# Edits to a minibinder against an (S)-ureidoglycine aminohydrolase cupin protein

The target was an (S)-ureidoglycine aminohydrolase cupin domain-containing protein.

Target sequence: MGGEEIQVNRAPSAGEIERMTQWPTWGCAASEFEWTYSGAETCYIVEGEVTVTPDDGREAVTVGKGDMVVFPDGMSCTWKVKRAIKKHYRFS

Starting binder sequence: QLAFNEYVKSERQFERMKRYLRENLGEHDARMFISAASSARRLARVIEIFRAEYGAEFEAFLKDLAND

The two are predicted to dock like this:
Amino acid sequence: MGGEEIQVNRAPSAGEIERMTQWPTWGCAASEFEWTYSGAETCYIVEGEVTVTPDDGREAVTVGKGDMVVFPDGMSCTWKVKRAIKKHYRFS
Amino acid sequence: QLAFNEYVKSERQFERMKRYLRENLGEHDARMFISAASSARRLARVIEIFRAEYGAEFEAFLKDLAND
Repeated sequence: MGGEEIQVNRAPSAGEIERMTQWPTWGCAASEFEWTYSGAETCYIVEGEVTVTPDDGREAVTVGKGDMVVFPDGMSCTWKVKRAIKKHYRFS
Repeated sequence: QLAFNEYVKSERQFERMKRYLRENLGEHDARMFISAASSARRLARVIEIFRAEYGAEFEAFLKDLAND
């Protein structure tokens, strides 16, 4: 199973933002945990900051308020939440 | 292969936790739990996060789950 890179858009369009802000929200306090994706996740970050480091050497990303990010299906990673995060999310 | 910890010791308890999370706390938390299924360490970490985020209501569920 091949993995795609984490896709980051630091300036999503107004239309993208309007759609994403209709999705459910999730958040947590500063923390660190591991995660494996079963299905890709698209996120729009509205508070906080997280660094997501894939387990297999793919490039890590740090995202925060205003960023759109897509985490690919099948990726195992570590989330290091630096500041309490809040995001809109959708799994596909 | 499911991993187990002090709260989730069977496939039945695993399915009950998954259902509780999906129905009461949302798909993201349910997926976090499912993602941890093969590692006792990851399960413990995910449950610790839920305890910190949700407090007494989640603690009550854990207590009920442990008696199953």

All structures were predicted, and every binding outcome was inferred from them rather than measured.

## 1. H28V

With H28V, the candidate ranked far below the starting design. Binder H28, on helix 2, had packed against target W26, W35, K87, Y89 and F91 and hydrogen-bonded to W26, E41 and K87, with a further backbone hydrogen bond to Y89. Valine offers neither a flat ring nor polar side-chain atoms, which probably explains why no reliable complex was predicted. The starting sequence remained the working design.

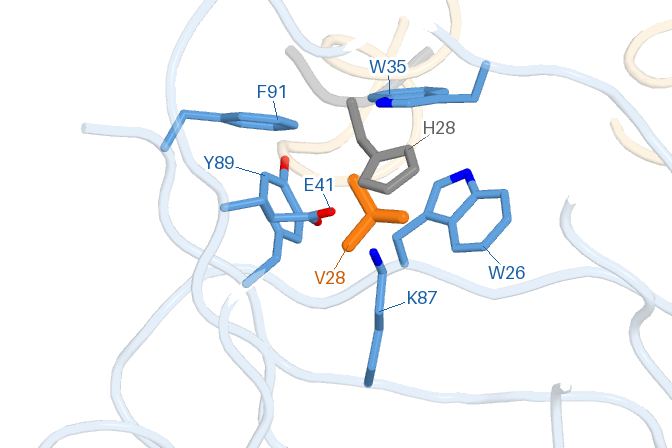
H28V overlaid on the earlier pose near target W26, W35, E41, K87, Y89 and F91, with the old side chain gray, the new one orange and target residues blue. These views use one predicted model apiece and draw its polar contacts as dashes; only those that persist from model to model count as bonds in the text.

## 2. E27P/R31L

E27P/R31L was predicted to be strongly deleterious and was discarded. On binder helix 2, E27 had only grazed target Y89, while R31 lay against target W35 and F91 and hydrogen-bonded to the S38 backbone. The candidate could not be placed with confidence. Leucine cannot supply that hydrogen bond, and proline may have distorted the backbone beside binder H28, but the two effects were not separated.

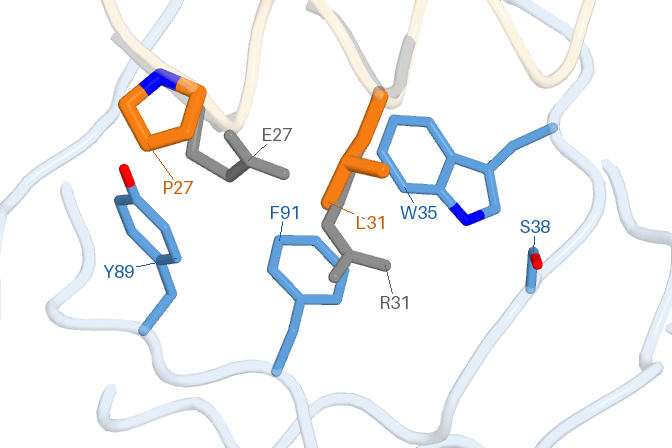
E27P/R31L overlaid on the earlier pose, with target W35, S38, Y89 and F91.

## 3. D29S

The D29S candidate was predicted to bind far better and became the working design. Serine kept the hydrogen bond that aspartate had made from helix 2 to target W26. Nearby, binder E27 gained a backbone hydrogen bond to target Y89, while binder H28 lost its hydrogen bond to W26. A smaller, uncharged side chain may have let this segment settle more easily against the aromatic surface.

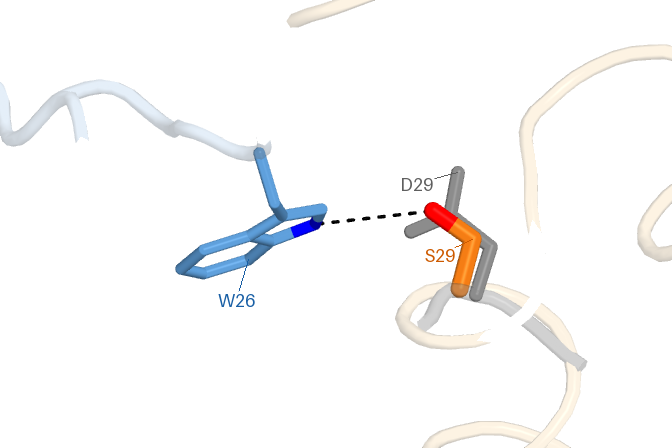
D29S beside target W26.

## 4. E53A

E53A ranked lower than the working design and was not kept. Binder E53, on helix 3, had rested against target C28 and hydrogen-bonded to the A29 backbone, whereas alanine made no lasting contact. Its methyl group was probably too short to reach this stretch, and it cannot form a hydrogen bond.

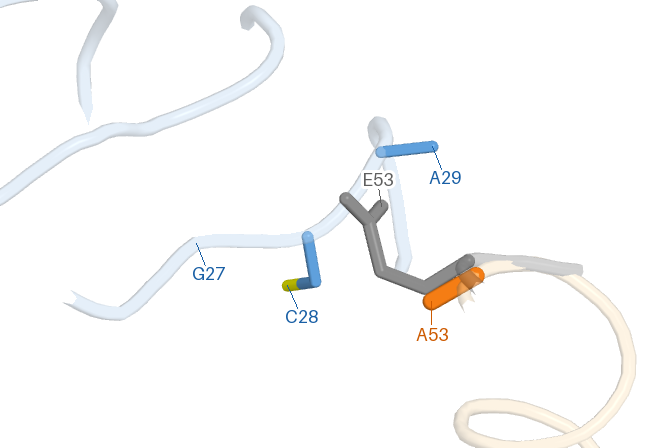
E53A with target G27, C28 and A29.

## 5. E27L/Y54A

Predicted binding was far worse with E27L/Y54A, so the working design stood. Binder E27 had formed a backbone hydrogen bond to target Y89, and binder Y54, on helix 3, had brushed target W26 and G27. No dependable binding arrangement emerged afterward. These modest contacts did not readily explain so large a loss, and neither edit could be singled out.

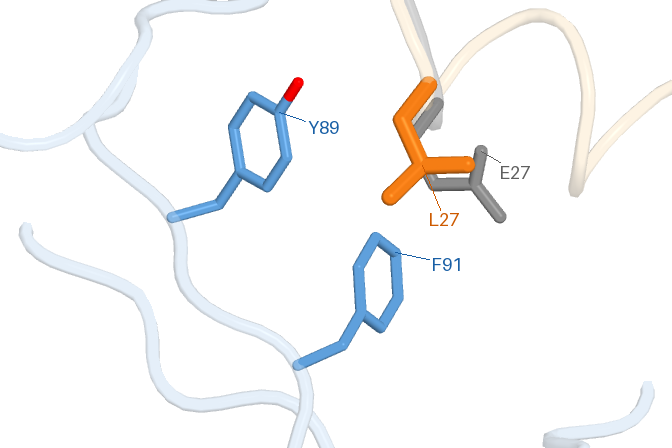
E27L with target Y89 and F91.

## 6. S35G

S35G was predicted to be beneficial and was carried forward. Binder S35, on helix 2, had touched target W35 and hydrogen-bonded to the T36 backbone. Glycine engaged T36 through a hydrogen bond between the two backbones. Removing the side chain plausibly allowed the helix a closer approach to this target strand.

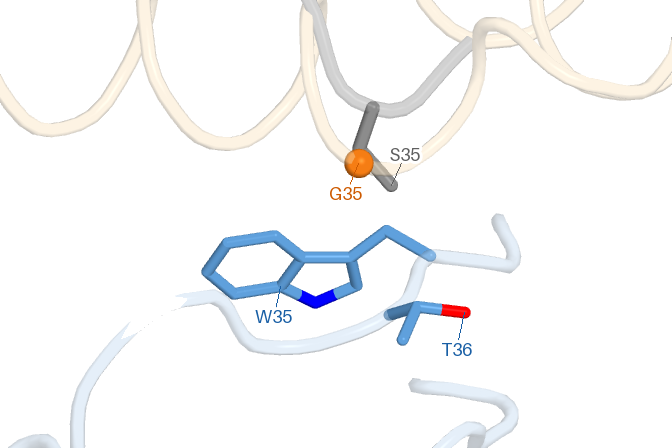
S35G beside target W35 and T36.

## 7. G35Y/E53M

The G35Y/E53M candidate ranked far lower and was set aside. Tyrosine lay across target E34, W35 and T36, and methionine across target W26, G27 and C28, but the hydrogen bonds to the T36 and A29 backbones disappeared. Binder R31 and I49 gained contacts with target W35 and S31, respectively, while binder R45 lost its packing against target F33. Added bulk apparently did not compensate for the lost bonds, although each edit's share was unknown.

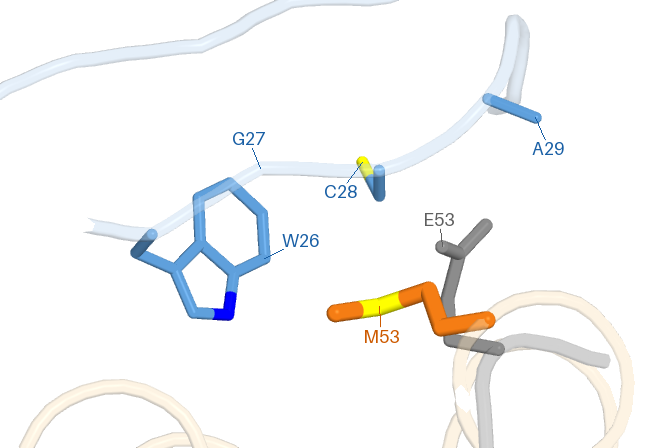
E53M with target W26, G27, C28 and A29.

## 8. E53N/K63R

E53N/K63R was predicted to be neutral, leaving the working design unchanged. Asparagine preserved the contact with target C28 and hydrogen-bonded to the backbone of G27 in place of A29, suggesting that either partner could serve. Binder position 63, on helix 4, had no persistent target contact as lysine or arginine.

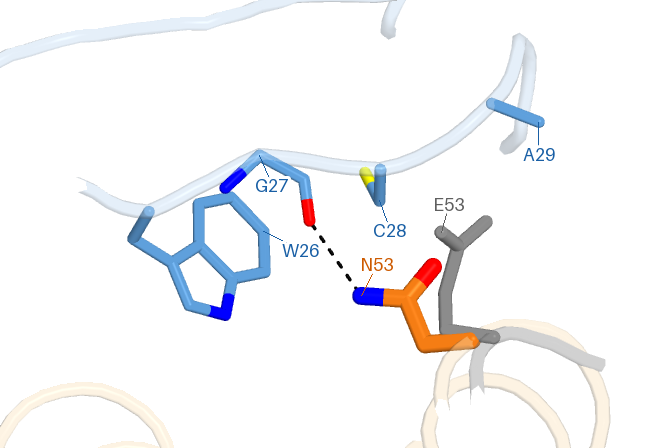
E53N with target W26, G27, C28 and A29.

## 9. R31Q/G35S

R31Q/G35S was predicted to bind far worse and was not adopted. Glutamine at binder position 31 lay against target W35 and F91 but lacked arginine's hydrogen bond to the S38 backbone. The restored serine still bonded to the target T36 backbone, though without glycine's backbone-to-backbone link. Reversing a favorable edit probably contributed, but this pair alone could not apportion the loss.

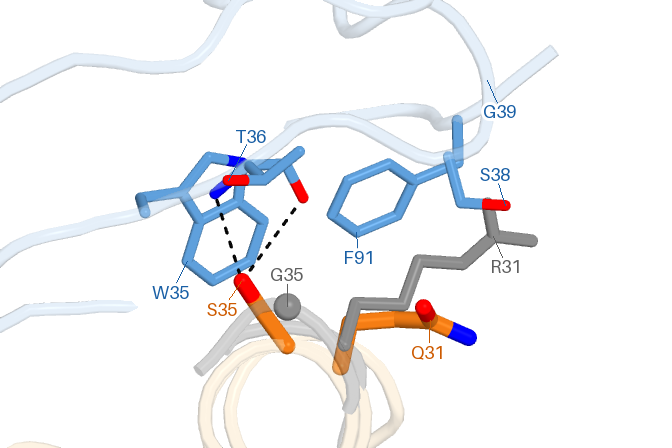
R31Q/G35S with target W35, T36, S38, G39 and F91.

## 10. H28G

H28G ranked far below the working design and was dropped. Binder H28 had still been nestled among target W26, W35, K87, Y89 and F91, hydrogen-bonding to E41 and K87. Glycine, like valine, yielded no reliable complex. Both results suggested that this pocket needed a side chain able to fill it and satisfy its polar groups.

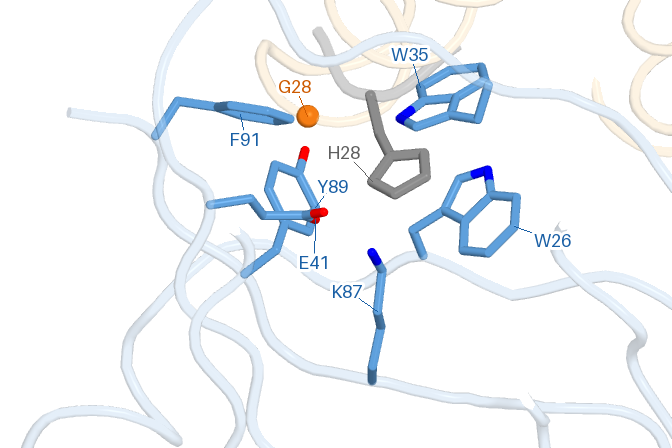
H28G overlaid on the earlier pose, with target W26, W35, E41, K87, Y89 and F91.

## 11. E53Q

The E53Q candidate ranked about level with the working design, which retained E53. Like asparagine, glutamine touched target C28 and hydrogen-bonded to the G27 backbone. Taken with the alanine result, this implied that reach and hydrogen bonding mattered more here than negative charge.

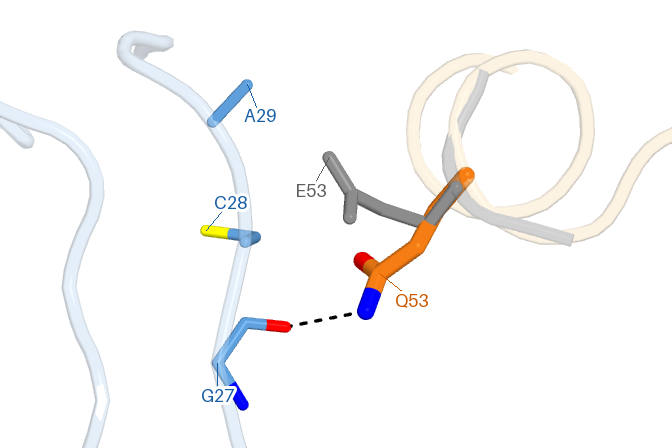
E53Q with target G27, C28 and A29.

## 12. F33L

The binder edit F33L was predicted to be strongly deleterious and was rejected. Neither residue at this helix 2 position made sustained contact with the target, and a new contact between binder E27 and target F91 did not explain the decline. The phenylalanine may have supported the binder's own fold in a way the smaller leucine could not.

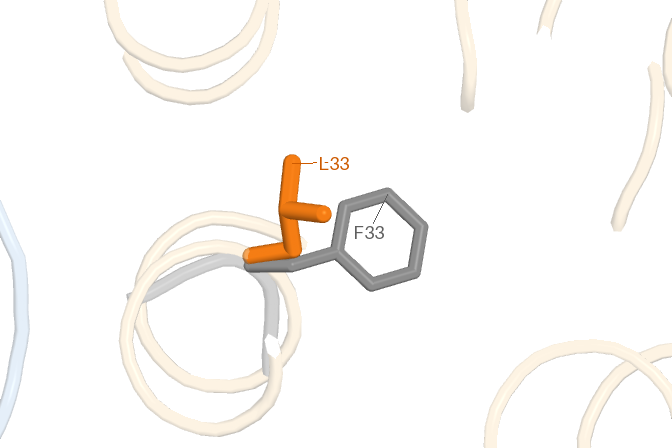
Binder edit F33L, with no target residue near enough to be drawn.

## 13. L25Y/A52V

L25Y/A52V ranked higher, and both edits entered the working design. Binder positions 25, on helix 1, and 52, on helix 3, lacked stable target contacts before and after, so the interface did not account for the gain. The larger side chains might have improved packing within the binder, but neither edit was tested alone.

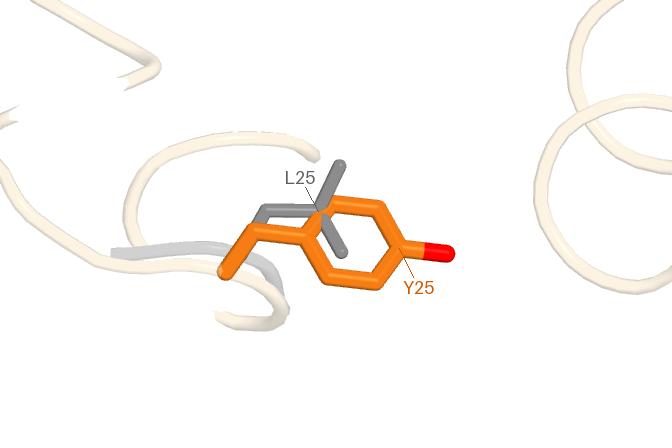
L25Y, with no target residue near enough to be drawn.

## 14. R45Y/V46K

With R45Y/V46K, binding was predicted to be far worse, and neither edit was kept. Both helix 3 residues had packed against target F33, and binder R45 had also hydrogen-bonded to the target E32 backbone. The candidate's placement on the target was uncertain. Losing arginine's bond, introducing a charge into a hydrophobic contact, or both could have been responsible.

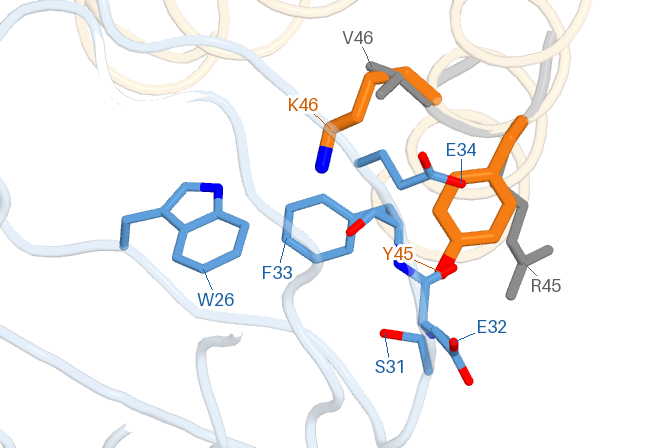
R45Y/V46K overlaid on the earlier pose, with target W26, S31, E32, F33 and E34.

## 15. Y54W

Y54W ranked lower, so tyrosine stayed. Binder Y54 had made only glancing contact with target W26, and tryptophan held no consistent contact. So small a difference offered little explanation, though the larger ring may have fitted less well against the rest of the binder.

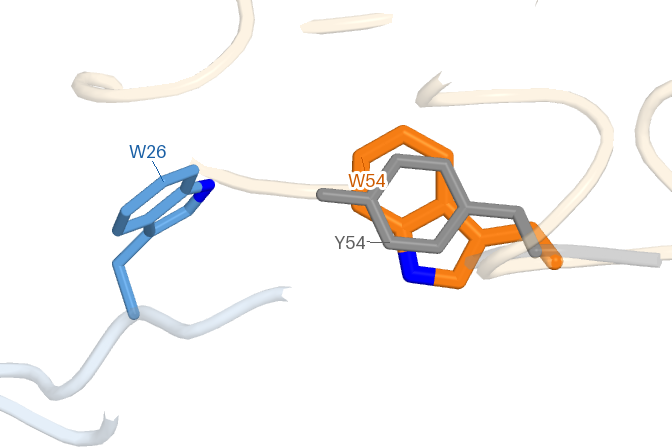
Y54W near target W26.

## 16. R31Q

On its own, R31Q was predicted to be neutral, and the working design kept arginine. Glutamine maintained the packing against target F91 without bonding to the S38 backbone, so that bond appeared dispensable. This pointed to G35S, or its combination with R31Q, as the source of the loss in candidate 9, although the working design had since acquired L25Y/A52V.

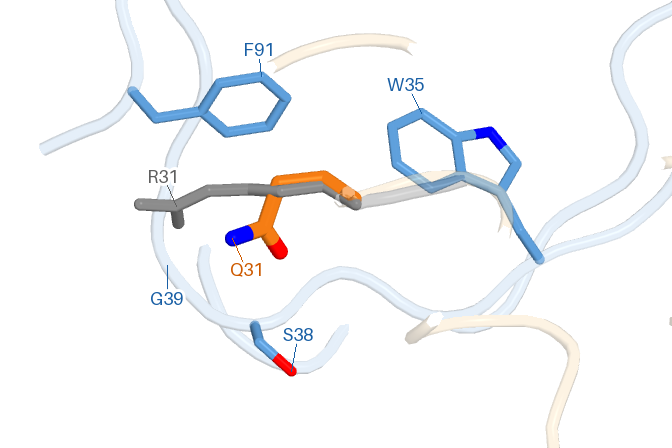
R31Q with target W35, S38, G39 and F91.

## Final design and target preferences

The best design carried L25Y/D29S/S35G/A52V. It ranked far above the starting design, and its interface was predicted with confidence.

Final binder sequence: QLAFNEYVKSERQFERMKRYLRENYGEHSARMFIGAASSARRLARVIEIFRVEYGAEFEAFLKDLAND

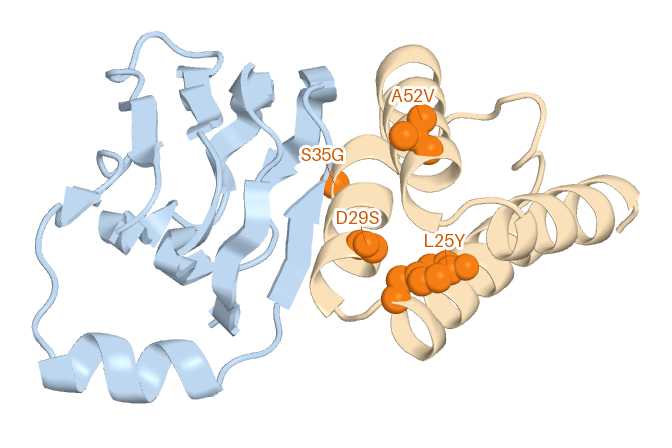
The whole final complex, with the target pale blue, the binder pale orange and side chains that differ from the start as orange spheres.

On binder helix 2, the predictions favored histidine at position 28, with its ring among target W26, W35, Y89 and F91 and hydrogen bonds to E41 and K87. They preferred a small, uncharged hydrogen-bonding residue at 29, facing target W26, and glycine at 35, against the target T36 backbone. Position 31 accepted arginine or glutamine against target F91. Binder M32, which was never varied, supplied hydrophobic packing against target W26, F33 and W35.

On helix 3, the favored design covered target F33 with R45 and the hydrophobic V46 and I49. Binder R41 formed a salt bridge with target E34, and binder R42 packed against the same residue, although positions 41, 42 and 49 went untested. Position 53 was best served by a polar side chain able to reach target C28 and the neighboring backbone.

The predictions argued against shrinking binder H28, restoring a side chain at 35, trimming 53 to alanine, or replacing R45 and V46 together with tyrosine and lysine. They also favored keeping binder F33, Y54 and the Y25/V52 pair, even though these residues made little or no contact with the target.